# Design review: a nanobody against UPF0147 protein LS215_1454

The starting design was a nanobody (VHH) modelled against a largely helical face of UPF0147 protein LS215_1454 from Saccharolobus islandicus.

Target sequence: MSMPYDNEAKIKQAVILLQKIVNDTSVPRNIRRAATDAIRNLQDLGLSPAVRAANAIGILEDISQDPNMPTHARISIWNVVSILETVKD

Starting nanobody: QLQLVESGGGLVQAGGSLRLSCTASGRGGIMGWFRQGPGKEREFVALIWIRIQIIYYADSVKGRFTISRDNAKNTLYLQMNSLKSEDTAVYYCAAFEFDLETLEPDTYWGKGTRVTVSS

Predicted complex (target, then binder):
């Protein structure tokens, strides 16, 4: 059973990793924008943690189709997804 | 600690096929293959998100490579068909795991298996 405190800690960790992508000028702008949108969804306190995680995963899954995504950004995104998939209500 | 062991690399003629294997010592929910060609940076090849069965491929390998997993053997595969000289690389298995006790994400890598495609 996942405690509400654990879910918010997981989301905070995901935001930290996503912020590194947002701040990395070697990553193309459309990918940095997707990371920003994922953060915005993760911080939407009007929604449960699991819904926030699912919305962010959808954004990250969609941008994972971009052939121009650098390898280090792909690795970071999949680390974020690995965190977010453990977020349960 | 998750350990990943690749096998199946070798020398093959262009147009040929190879099947790579990666045996994991634990459960990985997100696993994939990357490669590093001579003088190049490591690049993405294929990934499987096992829990929801979503698969991604690099454009350069779509239609030629197939990623799959044998749950009973805890083994990830990469079937490589229609190989080209550009596919020559060391191939690495990767797993993306989040440690629920430490709240730390990590990427685990195997040692790699060499694939050489000759013309």
């Amino acid at each position: 059973m996942s405690m509400p405190y654990d879910n918010e800690a997981k989301i905070k960790q995901a935001v930290i990793l996503l912020q590194k992508i947002v701040n990395d000028t070697s990553v193309p702008r459309n990918i940095r924008r997707a990371a920003t949108d994922a953060i915005r969804n993760l911080q939407d306190l009007g929604l449960s943690p699991a819904v926030r995680a699912a919305n962010a995963i959808g954004i990250l899954e969609d941008i994972s189709q971009d052939p121009n995504m650098p390898t280090h950004a792909r690795i970071s995104i999949w680390n974020v997804v690995s965190i977010l998939e453990t977020v349960k209500d | 600690q998750l350990q990943l062991v690749e096998s199946g690399g070798g020398l093959v003629q262009a147009g040929g096929s190879l099947r790579l294997s990666c045996t994991a010592s634990g459960r990985g929910g997100i696993m994939g293959w990357f490669r590093q060609g001579p003088g190049k940076e490591r690049e993405f090849v294929a990934l499987i998100w096992i829990r929801i069965q979503i698969i991604y491929y690099a454009d350069s390998v779509k239609g030629r490579f197939t990623i799959s997993r044998d749950n009973a053997k805890n083994t990830l595969y990469l079937q490589m068909n229609s190989l080209k000289s550009e596919d020559t690389a060391v191939y690495y298995c990767a797993a993306f795991e989040f440690d629920l006790e430490t709240l730390e994400p990590d990427t685990y890598w195997g040692k790699g298996t060499r694939v050489t495609v000759s013309s």

Numbering is sequential along each chain and follows no antibody scheme. The binder's Ile30, Leu47 and Phe96 gathered around target Trp78, while its Phe34, Phe96, Thr107 and Trp109 covered target Ile75. Binder Trp49 and Arg51 made polar contacts with target Glu85, and the CDR3 loop reached across to target Lys10 and Gln13.

All structures and outcomes here were computed, not measured, with each effect judged by comparing predicted interfaces. Each round mutated the best design so far, called the parent.

## 1. L103G

L103G left predicted affinity essentially unchanged and was not kept. Binder Leu103 had hydrogen-bonded to target Gln13 through its backbone, and glycine preserved that bond, suggesting that the leucine side chain contributed little.

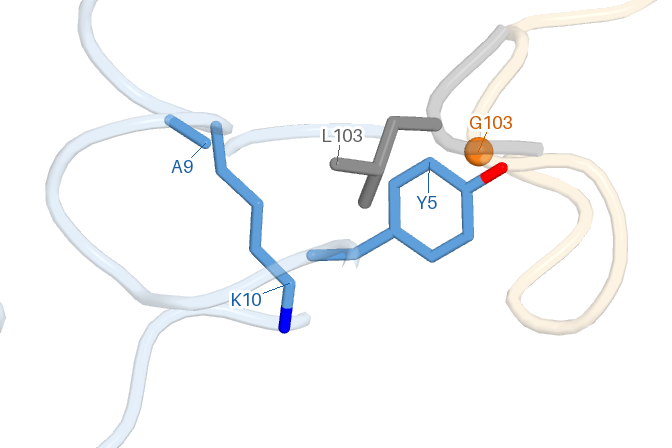
L103G, with the old side chain in gray, the new residue in orange and target Tyr5, Ala9 and Lys10 in blue. Only one of the repeated predictions is pictured each time, with dashes for its possible hydrogen bonds; the text counts only contacts that most of the models share.

## 2. E97D

E97D came out behind in the prediction, so the parent stayed. Both acids only grazed target Ser82. Elsewhere, binder Leu103 lost its bond to target Gln13, and binder Phe98 gained contact with target Thr86. The shorter side chain may have altered the loop, but its direct contacts do not explain the decline.

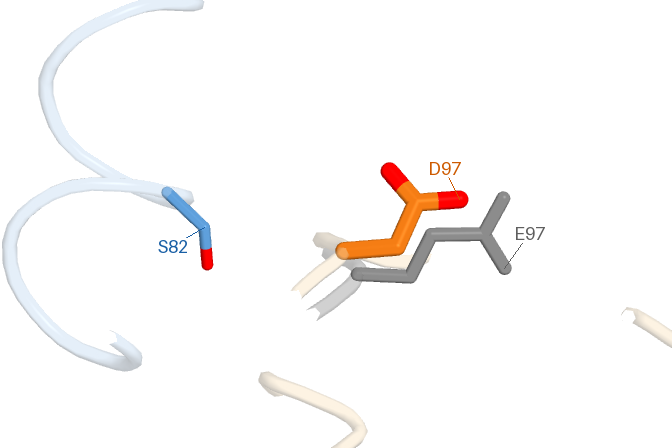
E97D beside target Ser82.

## 3. I30A/W49R/D106Y

Together, I30A/W49R/D106Y finished about level with the parent in the prediction and were set aside. Alanine at 30 gave up packing against target Trp78, Val81 and Ser82. Arginine at 49 lost tryptophan's contacts with target Ile57 and Val81 but formed salt bridges to Glu61 and Glu85, while binder Arg51 lost its own bridge. Position 106 stayed peripheral. Electrostatic gains may have offset lost packing.

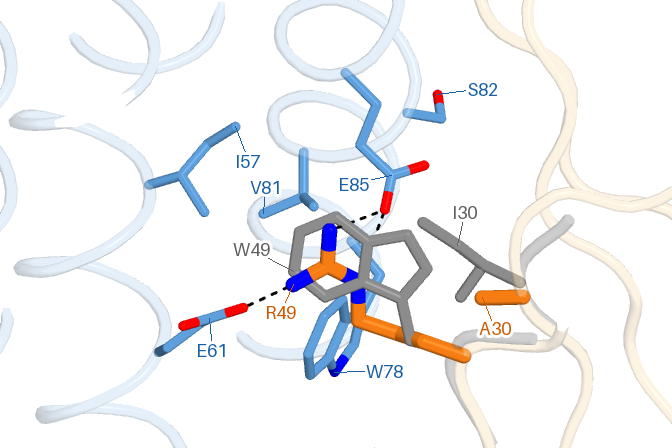
W49R and I30A with target Ile57, Glu61, Trp78, Val81, Ser82 and Glu85.

## 4. F96V

Predicted affinity fell with F96V, which was dropped. The phenylalanine had lain against target Ile75 and Trp78; valine touched Trp78 and Asn79 but no longer reached Ile75. Binder Trp49 also lost its hydrogen bond to target Glu85. Spanning this hydrophobic patch probably takes a large side chain.

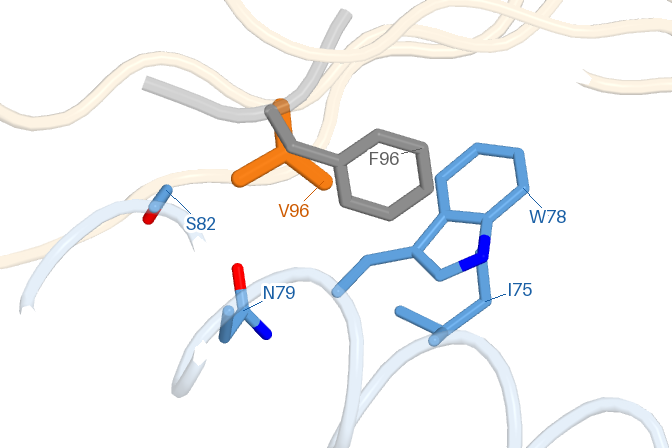
F96V with target Ile75, Trp78, Asn79 and Ser82.

## 5. D106L

D106L made no appreciable difference to predicted affinity, and the parent stood. Leucine, like aspartate and tyrosine before it, merely brushed target Asn79, so the position seemed tolerant. The salt bridge from binder Arg51 to target Glu85 disappeared again without evident cost.

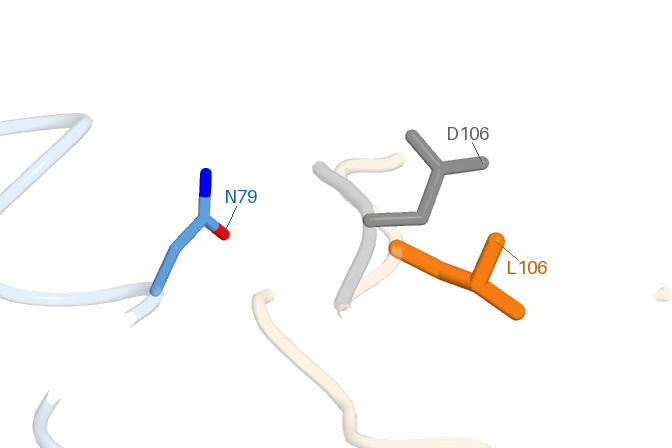
D106L beside target Asn79.

## 6. L47I/L100N/T107Q

The combination L47I/L100N/T107Q was expected to reduce affinity and was not adopted. Isoleucine at 47 still met target Trp78. Asparagine at 100 lost leucine's packing against target Thr86, and glutamine at 107 stayed against target Ile75 but lost threonine's hydrogen bond to Asn79. The whole binder shifted, taking its Ile30 off target Val81 and Ser82 and its Phe34 off Ile75. No single mutation could be blamed.

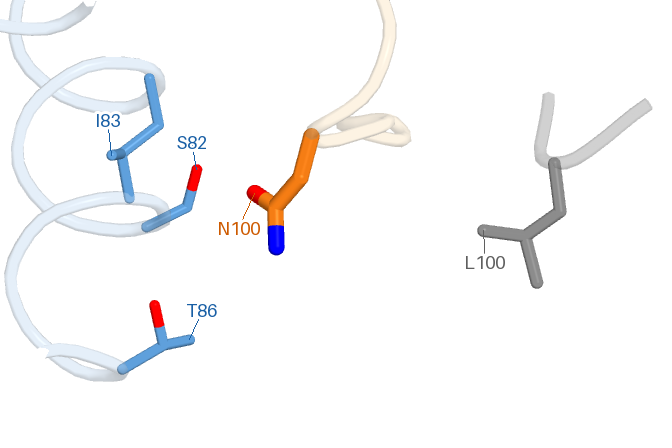
L100N with target Ser82, Ile83 and Thr86, the old binder overlaid on the new pose.

## 7. R51D

With R51D, predicted affinity fell, and arginine was retained. It had formed a salt bridge with target Glu85, despite lying near target Lys88. Aspartate instead placed a negative charge beside that glutamate. Because losing the bridge was tolerated in round 5, charge repulsion is the likelier explanation.

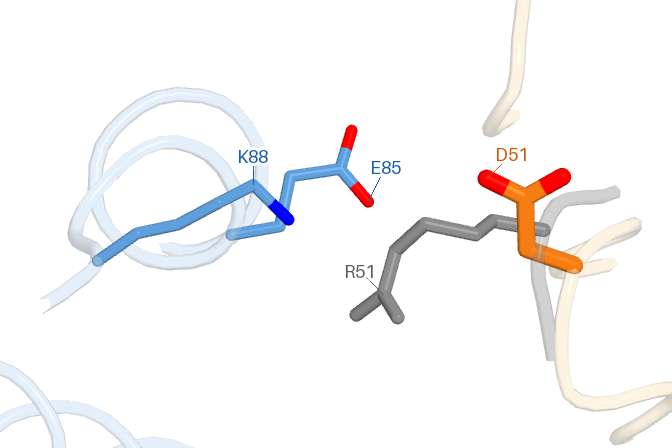
R51D with target Glu85 and Lys88.

## 8. F98Y

F98Y came out slightly ahead in the prediction and entered the parent. Phenylalanine had rested against target Lys10, Ser82 and Ile83. Tyrosine held on to Lys10 and Ile83, met Gln13 and Thr86, and hydrogen-bonded to Gln13. The small gain plausibly came from adding a hydroxyl while preserving the ring.

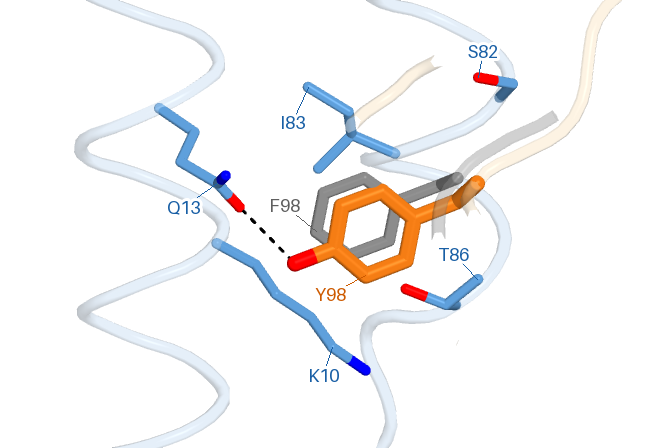
F98Y among target Lys10, Gln13, Ser82, Ile83 and Thr86.

## 9. G29Q

Predicted affinity rose with G29Q, which was carried forward alongside F98Y. Glycine had made no lasting contact with the target. Glutamine lay against target Ser82 and hydrogen-bonded to its backbone and to target Glu85. A polar side chain apparently extended the interface without disturbing existing contacts.

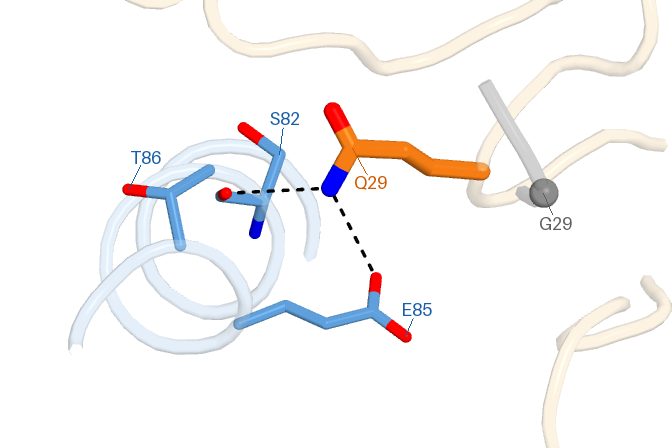
G29Q with target Ser82, Glu85 and Thr86.

## 10. E104N

E104N was about neutral in the prediction and was not kept. Glutamate had only skimmed target Gln13, whereas asparagine hydrogen-bonded to it. Such a bond may gain little at an interface edge, where it replaces bonds to water.

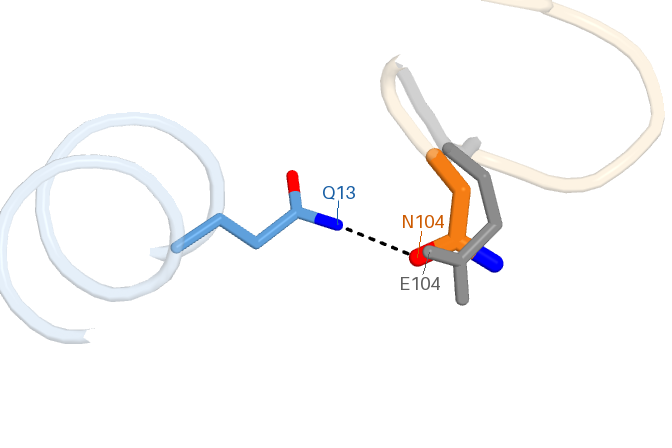
E104N beside target Gln13.

## 11. I54R/E97V/E104Q

I54R/E97V/E104Q was expected to enhance affinity greatly, and all three mutations joined the parent. Arginine at 54 kept isoleucine's packing against target Glu61 and added a salt bridge to it. Binder positions 97 and 104 remained in only marginal contact with target Ser82 and Gln13, respectively. Binder Ile30 lost contact with target Val81, as did binder Tyr56 with target Gln65.

The salt bridge is the most visible explanation, but removing negative charge from CDR3 may also have mattered. None of these mutations was tested alone, so the credit belongs to the set.

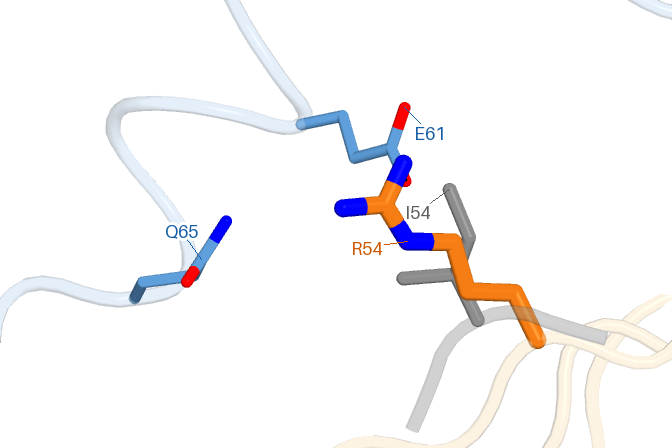
I54R with target Glu61 and Gln65.

## 12. R54K

Predicted affinity held roughly steady with R54K, so arginine stayed. Lysine lost the packing against target Glu61 but preserved the salt bridge, suggesting that positive charge mattered more here than the exact shape of the side chain.

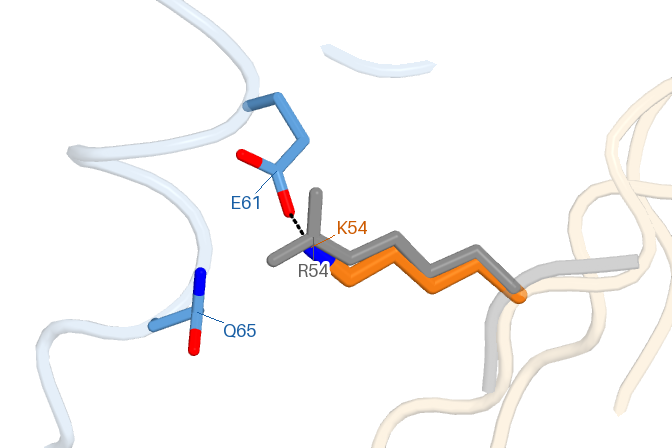
R54K with target Glu61 and Gln65.

## 13. T107S

T107S roughly tied with the parent in the prediction and was left out. Threonine had packed against target Ile75 and hydrogen-bonded to Asn79, while serine scarcely reached either. Those contacts appeared dispensable in this parent, which cautions against blaming round 6 on the loss of that bond.

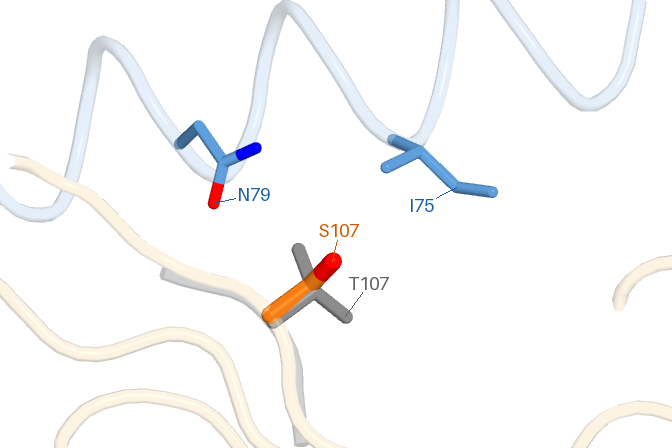
T107S with target Ile75 and Asn79.

## 14. Q29N

Q29N brought no clear change in predicted affinity, and glutamine remained. In this parent, binder Gln29 touched target Ser82 and bonded to its backbone; the shorter asparagine bonded to target Glu85 instead. Either amide seemed able to find a useful partner.

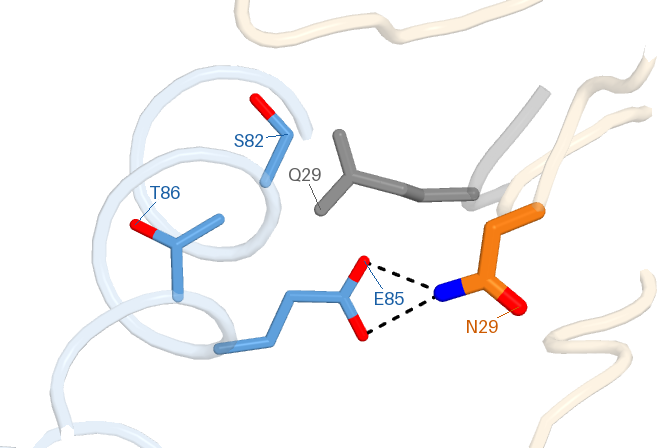
Q29N with target Ser82, Glu85 and Thr86.

## The resulting design and what the target wants

The best design came from round 11 and carried G29Q/I54R/E97V/F98Y/E104Q. It came out far ahead of the start in the prediction, with a confidently modelled interface.

Final sequence: QLQLVESGGGLVQAGGSLRLSCTASGRGQIMGWFRQGPGKEREFVALIWIRIQRIYYADSVKGRFTISRDNAKNTLYLQMNSLKSEDTAVYYCAAFVYDLETLQPDTYWGKGTRVTVSS

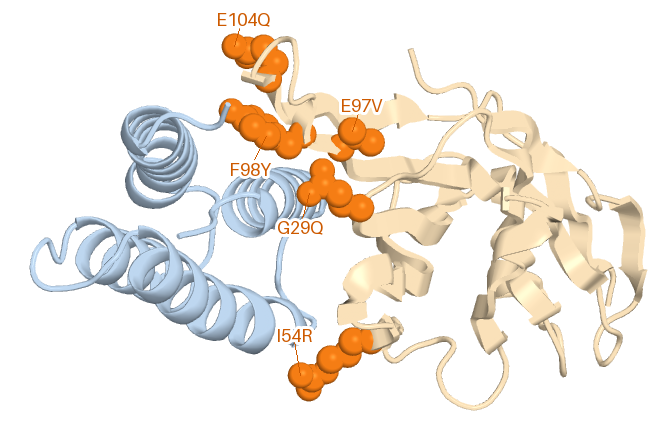
The final complex, with the target in pale blue, the binder in pale orange and side chains that differ from the start as orange spheres.

The predictions favor a hydrophobic center over target Ile75 and Trp78, supplied by binder Ile30, Phe34, Leu47, Trp49, Tyr56, Phe96 and Trp109. Of these, only position 96 was tested alone, and there the aromatic ring was preferred to valine.

Around that center, they favor arginine or lysine at binder 54 facing target Glu61, an amide at 29 near target Ser82 and Glu85, and, slightly, tyrosine at 98 reaching target Gln13. Uncharged Val97 and Gln104 are best kept with the binder's positive residue at 54, since their benefit was predicted only as a group. Binder positions 103 and 106 tolerated the changes tried, and 107 accepted serine.

The predictions argue against an acid at binder 51 beside target Glu85, aspartate at 97, a small side chain at 96, and the pose-shifting combination L47I/L100N/T107Q.